Engineer: The target is a YscE family protein of the type III secretion needle from Paraburkholderia: MTNDKPSTVARLTDLLQALHRCQEVIQSGSLATDGAQKSSMLSRIDELAREAHSLWPQGTEDADPEFLEIMRVKQAIQNLVVNCRASLAS

The starting design is a 79-residue minibinder: SEEEEEEEEEELERMIIELIILLEETIPSNIDMLKNLGGSLSEEVKEEILKYIKQAIEQIKYLERFRRRMRRRRRRRRQ

Folding the sequences together gives this model.
Amino acid sequence: MTNDKPSTVARLTDLLQALHRCQEVIQSGSLATDGAQKSSMLSRIDELAREAHSLWPQGTEDADPEFLEIMRVKQAIQNLVVNCRASLAS
Amino acid sequence: SEEEEEEEEEELERMIIELIILLEETIPSNIDMLKNLGGSLSEEVKEEILKYIKQAIEQIKYLERFRRRMRRRRRRRRQ
């Protein structure tokens, strides 16, 4: 058995799940009165977004299902980042 | 077979179209965020939002190129 690195899809999916957990905390309202916790959450979201950006797929001549799946998952990540940031700023 | 290849190309095109629609929806969402929250956002955060808008536009252009290539291949194969 080799120590193969997780695929790009797997790594992006892990980041998506982490962002879903962040969204759940934000939507619970538990941060509404605590600016330090809001700032910490924003930093966490920014870290996750930065890591996802570093995994941007290299272009290919043809779209294939794996490449399209990577693009789809990254778009879901970006949508969550936007929603989380908007919720924290409100 | 030719039928199987055609079905695979249709699925790929559907995936591309769905992704383009998703990308097109994020652009006005990000613009609205800049308009509604811009005064409360740092310049760094505003620049990141603008970067995501630009990236979505470039991704749409990239995917449209794939669609054109797929259509050219389909026409040539049927000739």
């Amino acid at each position: 058995m080799t120590n193969d690195k997780p695929s790009t899809v797997a790594r992006l999916t892990d980041l998506l799940q982490a962002l879903h957990r962040c969204q759940e905390v934000i939507q619970s309202g538990s941060l509404a009165t605590d600016g330090a916790q809001k700032s910490s959450m924003l930093s966490r979201i920014d870290e996750l977004a930065r890591e996802a950006h570093s995994l941007w797929p290299q272009g290919t001549e043809d779209a294939d299902p794996e490449f399209l799946e990577i693009m789809r998952v990254k778009q879901a990540i970006q949508n969550l980042v936007v929603n989380c940031r908007a919720s924290l700023a409100s | 077979s030719e039928e199987e290849e055609e079905e695979e190309e249709e699925e790929l095109e559907r995936m591309i179209i769905e992704l383009i629609i998703l990308l097109e929806e994020t652009i006005p969402s990000n613009i609205d965020m800049l308009k509604n929250l811009g005064g409360s956002l740092s310049e760094e955060v505003k620049e990141e939002i603008l970067k995501y808008i630009k990236q979505a536009i470039e991704q749409i252009k990239y995917l449209e190129r794939f669609r054109r290539r797929m259509r050219r291949r389909r026409r040539r194969r049927r000739q």

Where is the site?

Analyst: It centres on the target's acidic loop, T60 to D64, and the helical surface from P65 to A89. All structures and binding changes here are computed, not measured.

Engineer: The first candidate has a swap in each binder helix, and the starting design has no reliable placement on the target. What's the likely effect of L19->I + L63->F?

Analyst: Likely a loss in binding, so the starting design stays. Both swaps keep hydrophobic character while changing shape, but the placement remains uncertain and no contacts explain the loss.

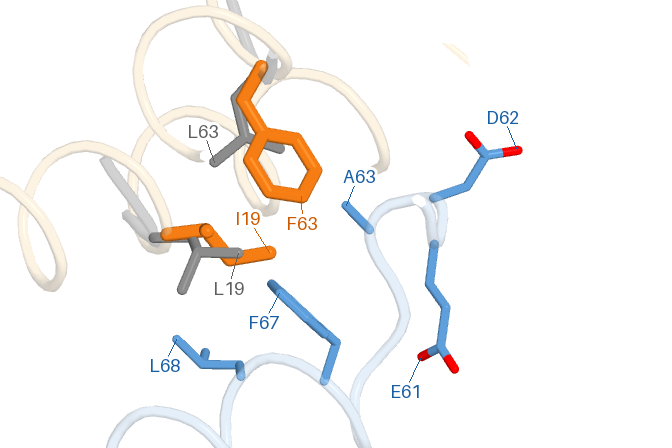
L19->I + L63->F near target E61, D62, A63, F67 and L68, with old side chains gray, new ones orange and target residues blue. Each close-up shows one of several predicted models, with close polar atoms joined by dashes; the text goes by what most predictions agree on, which may be fewer bonds.

Engineer: T26 and S40, in binder helix 1, also have no dependable contacts. Is T26->S + S40->E predicted to be the better binder?

Analyst: Yes, predicted better, and both swaps are kept. The binder now has a defined position, with S26 grazing target Q75 and N79, and E40 grazing target A89 and S90. Such light contacts don't reveal which swap helps.

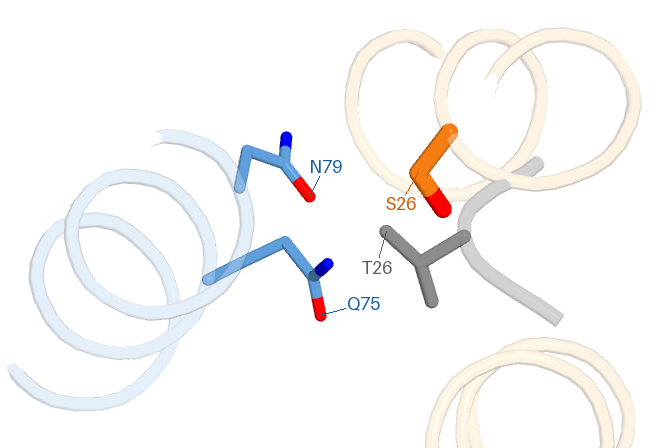
T26->S beside target Q75 and N79.

Engineer: Binder L12, in helix 1, rests on target D64, P65 and L68, and Y52, in helix 2, on target Q78 and V82. Describe the predicted consequence of L12->P + Y52->H.

Analyst: Decline. It is a large one, leaving no reliable placement. Proline may break the helix, and histidine offers less hydrophobic surface than tyrosine, so either could be responsible.

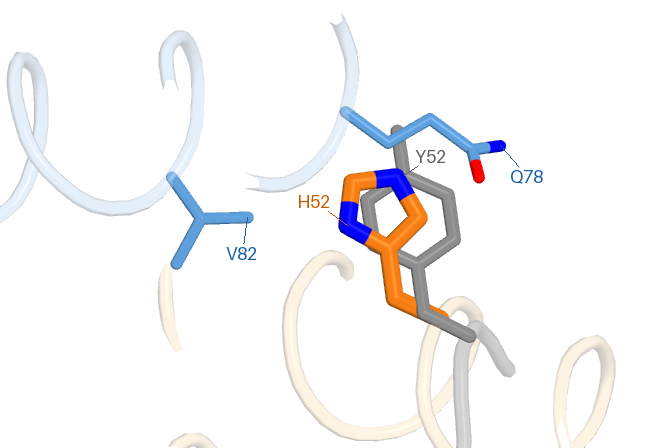
Y52->H beside target Q78 and V82.

Engineer: In binder helix 2, F66 lies against target A63, while R69 has no lasting contact. Does F66->Q + R69->K disrupt the association?

Analyst: No, predicted association is greatly promoted, and both swaps carry forward. Binder Q66 hydrogen-bonds to the backbone of target E61 and A63, while K69 bonds to that E61 backbone and forms a salt bridge with target D62. Binder Y62 shifts its backbone bond from target E61 to A63 and settles against F67 and M71. The acidic loop seems to suit polar partners that can reach its backbone.

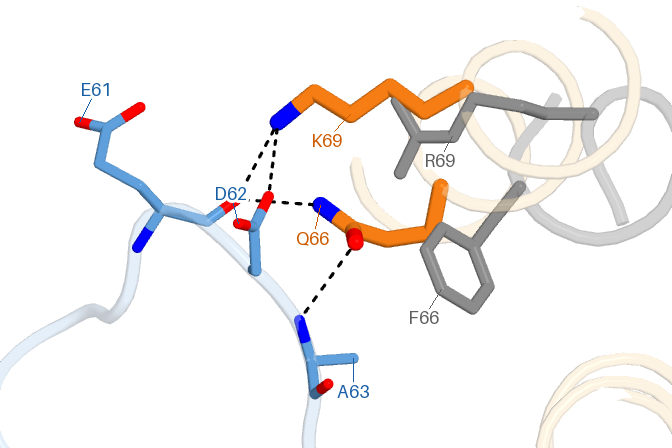
F66->Q + R69->K at target E61, D62 and A63.

Engineer: Binder Y62 also bonds to target T60, and Y52 still covers target Q78 and V82. Does Y52->W + Y62->W hold the target more firmly than the best design so far?

Analyst: No, less firmly in the prediction. W52 meets target K74 and bonds to Q78. W62 keeps target F67 and M71 and bonds to the T60 backbone, but loses the A63 backbone bond. The larger rings may fit less well, though neither is tested alone.

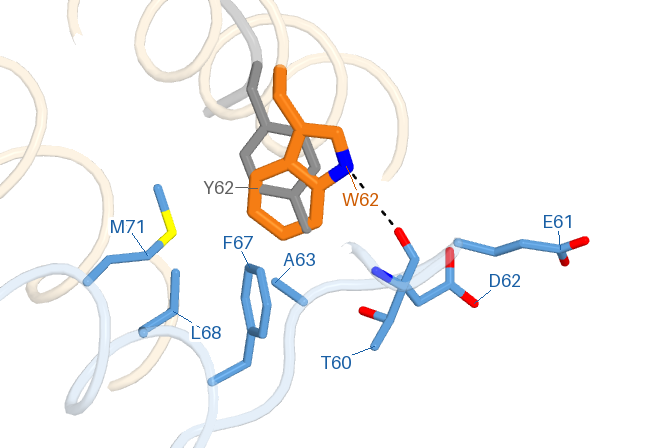
Y62->W by target T60 to A63, F67 and M71.

Engineer: In binder helix 2, V45 only brushes target R85, and Q55 hydrogen-bonds to target Q78. Summarise the consequence of V45->F + Q55->E.

Analyst: Enhanced binding is predicted, making this the best design so far. F45 spreads across target V82, R85 and A86, whereas E55 loses the hydrogen bond and just skims target K74 and Q78. The added packing is a plausible reason, but the swaps arrive together.

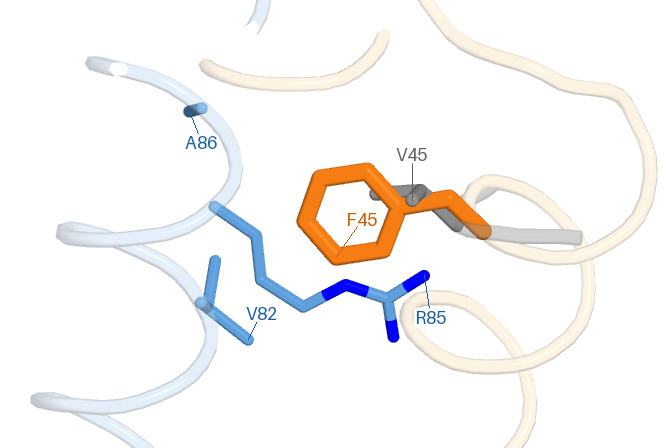
V45->F against target V82, R85 and A86.

Engineer: Binder F45 now covers that patch, and Q59, on the same helix, touches target M71. What's the likely effect of F45->L + Q59->N?

Analyst: Likely no real change, so neither is adopted. L45 still reaches target V82 and R85, N59 retains target M71, and binder L41 picks up target A86. The smaller side chains apparently preserve enough packing.

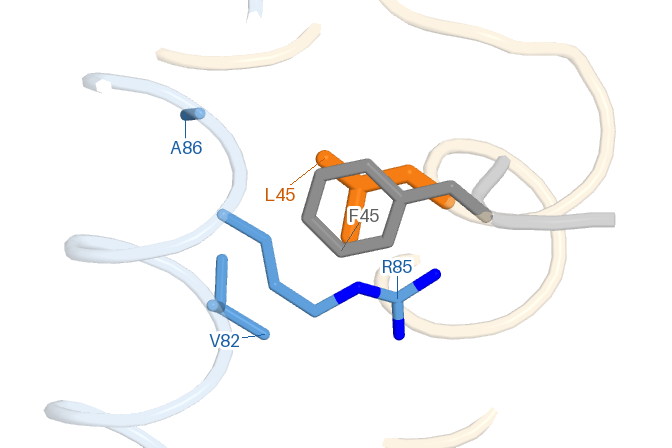
F45->L beside target V82, R85 and A86.

Engineer: Binder L37, in helix 1, grazes target A86, as E55 does target K74 and Q78. Is L37->T + E55->L predicted to be the better binder?

Analyst: No, predicted comparable, and the pair is set aside. T37 makes no persistent contact and L55 hardly reaches target Q78. Both positions probably contribute little in this design.

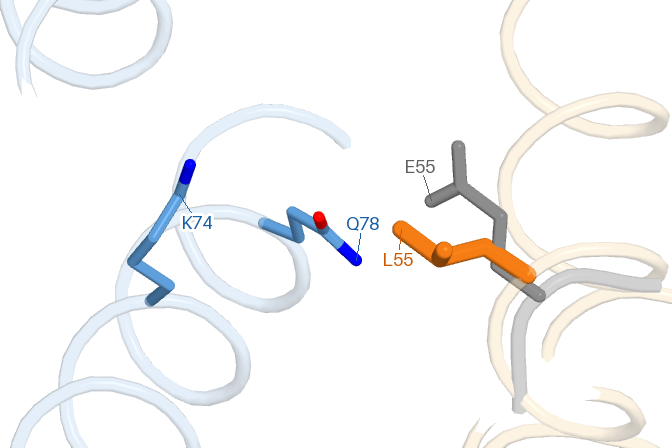
E55->L near target K74 and Q78.

Engineer: In binder helix 1, L23 leans on target Q75, and E40 skims target A89 and S90. What verdict describes the prediction for L23->R + E40->H?

Analyst: Decline. It is steep, and the binder can no longer be placed with confidence. Arginine may put a charge where nonpolar packing is needed, although a cost from H40 can't be excluded.

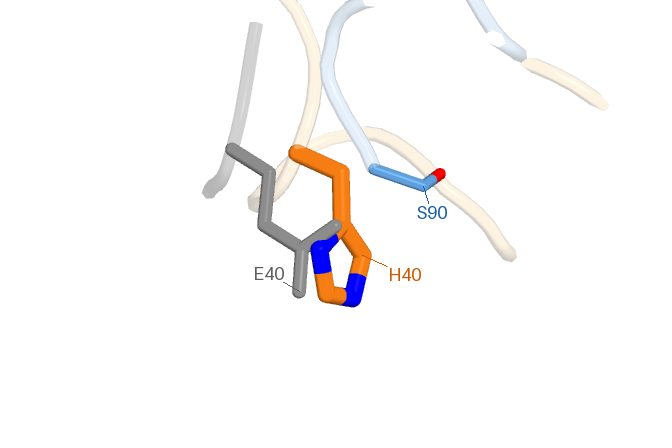
E40->H near target S90.

Engineer: Binder L12 sits on target D64, P65 and L68, while Y62 bonds to the target loop and touches its neighbours F67 and M71. Does L12->Q + Y62->R disrupt the association?

Analyst: Yes, predicted association is severely disrupted, with no trustworthy arrangement left. Trading leucine for an amide and an aromatic ring for a flexible cation could weaken the hydrophobic contact at either position.

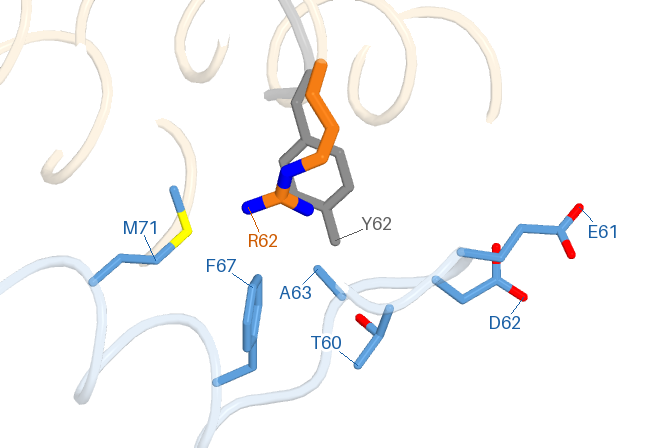
Y62->R by target T60 to A63, F67 and M71.

Engineer: Binder F45 lies on target V82, R85 and A86, while L50, also in helix 2, has no regular target partner. I'm curious whether F45->L + L50->R binds more firmly than the best design so far.

Analyst: No, it is expected to bind about as firmly, and isn't kept. L45 holds target R85 and A86, and R50 stays out of contact, which probably explains why its charge is tolerated.

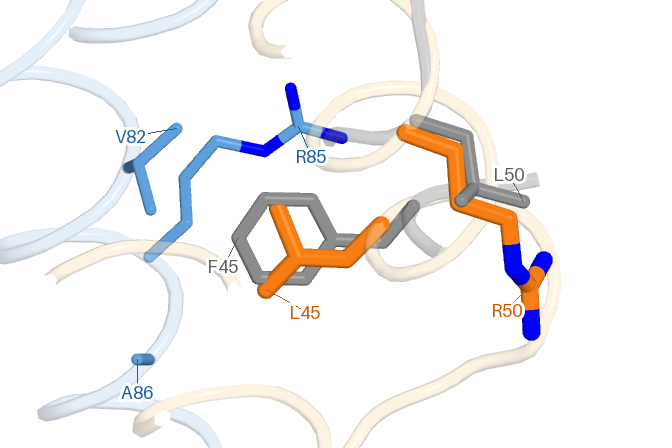
F45->L + L50->R, shown with target V82, R85 and A86.

Engineer: Binder S26 lightly touches target Q75 and N79, and F45 has the same partners as before. Summarise the consequence of S26->H + F45->L.

Analyst: Essentially unaltered binding is predicted, so S26 and F45 remain. Binder H26 and N30 hydrogen-bond to target N79, and L45 again meets target R85 and A86. However, binder L22 leaves target Q75, and binder M33 and Y52 leave target V82. The gains and losses may cancel.

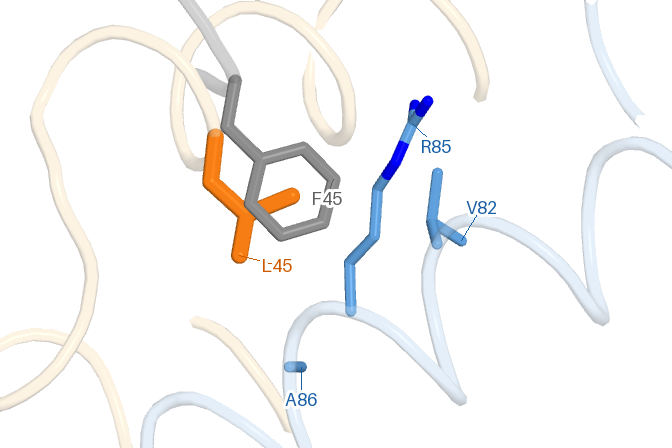
F45->L next to target V82, R85 and A86.

Engineer: Binder L19 nestles against target M71 and R72, and Y52 against target Q78 and V82. What's the likely effect of L19->A + Y52->H?

Analyst: Likely a large loss in binding, with no dependable placement. Alanine removes most of the leucine side chain, and histidine is smaller and more polar than tyrosine, so both helices may lose packing.

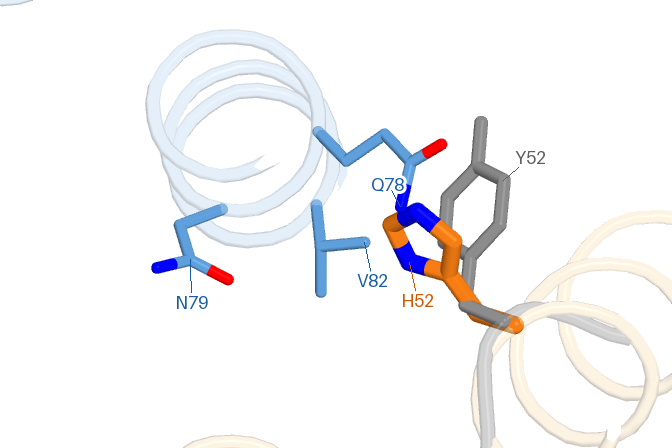
Y52->H near target Q78, N79 and V82.

Engineer: Take binder L19 again, on target M71 and R72, with E44, which makes no sustained contact from helix 2. Is L19->D + E44->Q predicted to be the better binder?

Analyst: No, predicted far worse, and its position becomes uncertain. A short carboxylate probably sits poorly against methionine, even with arginine nearby, though the swap isn't isolated.

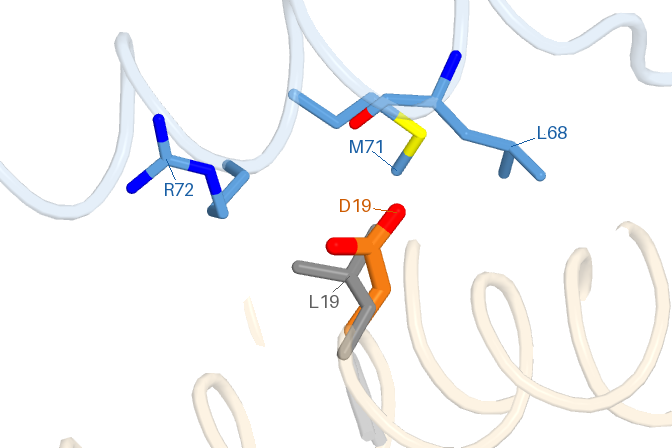
L19->D by target L68, M71 and R72.

Engineer: Binder R65, in helix 2, likewise lacks a stable partner, and L19 still meets target M71 and R72. What is predicted for L19->E + R65->K?

Analyst: Decline. It is again large, with no reliable placement. Glutamate's extra reach brings no rescue, and since the other swap is conservative, the pattern suggests position 19 needs hydrophobic bulk.

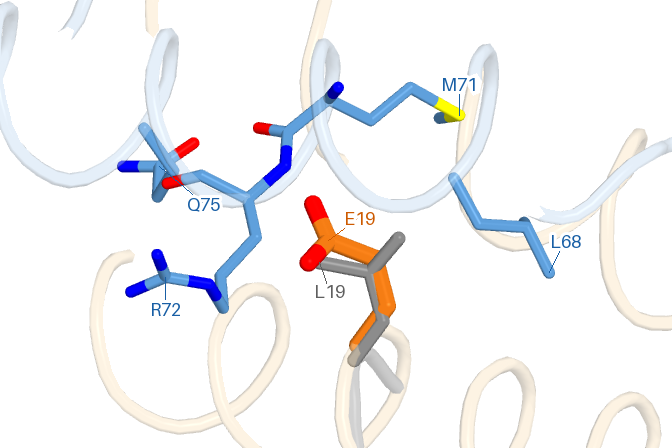
L19->E by target L68, M71, R72 and Q75.

Engineer: Binder F45 covers target V82, R85 and A86, and Q59 touches target M71. Does F45->D + Q59->W disrupt the association?

Analyst: Yes, modelled association is weakened. D45 forms a salt bridge with target R85 but gives up the packing. W59 contacts target G59, F67 and M71, while binder Y62 loses target M71. Lost hydrophobic cover or crowding by tryptophan could outweigh the new contacts.

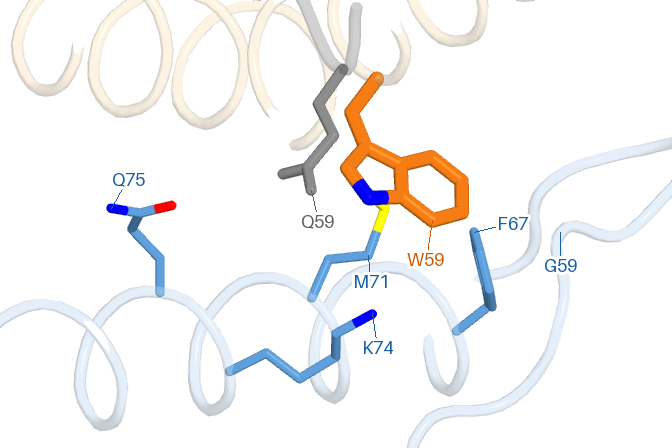
Q59->W among target G59, F67, M71, K74 and Q75.

Engineer: Binder L22, in helix 1, rests on target Q75, and Q59 on target M71. Does L22->F + Q59->G leave the target bound more firmly than the best design so far does?

Analyst: Yes, more firmly by prediction, and both are kept. F22 spans target R72, Q75 and A76, while binder G59 scarcely meets target M71. Binder L19 gains target L68, and binder E55 gains a salt bridge to target K74 and a hydrogen bond to Q78. A broader ring and less bulk at 59 may together let the helices seat better.

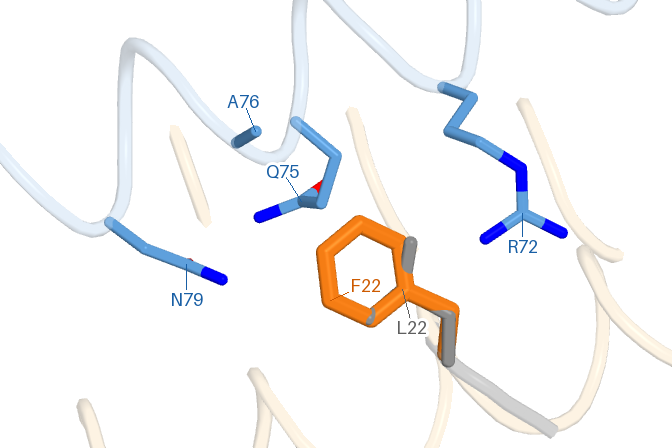
L22->F against target R72, Q75, A76 and N79.

Engineer: Which design is best overall?

Analyst: That one, predicted to bind far better than the start, with a confidently modelled interface. It carries L22->F + T26->S + S40->E + V45->F + Q55->E + Q59->G + F66->Q + R69->K: SEEEEEEEEEELERMIIELIIFLEESIPSNIDMLKNLGGELSEEFKEEILKYIKEAIEGIKYLERQRRKMRRRRRRRRQ

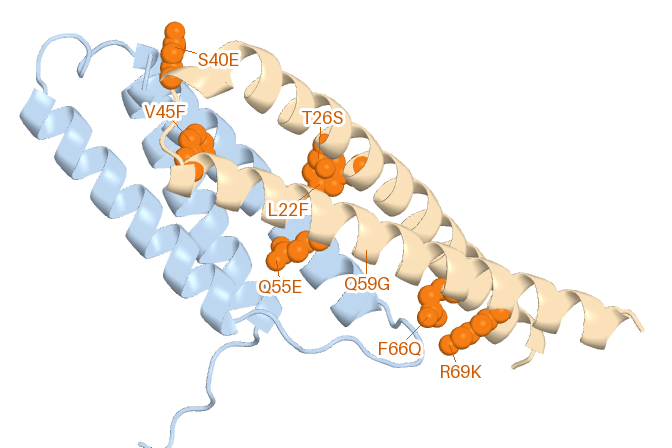
The final complex, with the target pale blue, the binder pale orange and side chains changed from the start as orange spheres.

Engineer: What does this target want from a binder?

Analyst: The predictions favor a hydrophobic stripe on binder helix 1, with L12, M15, I16, L19, F22 and L23 following the target from P65 to A76. Around target V82, they favor binder M33, I49 and Y52, plus phenylalanine or leucine at 45. Polar groups complete the fit: binder Y62, Q66 and K69 bond to the loop backbone, and binder K69, E55 and E48 pair with target D62, K74 and R85, respectively.

Because the swaps come in pairs, individual preferences are inferences. With that caution, the predictions favor avoiding proline or glutamine at binder position 12, alanine or acids at 19, arginine at 23, aspartate at 45 together with tryptophan at 59, and replacement of the tyrosines at 52 and 62.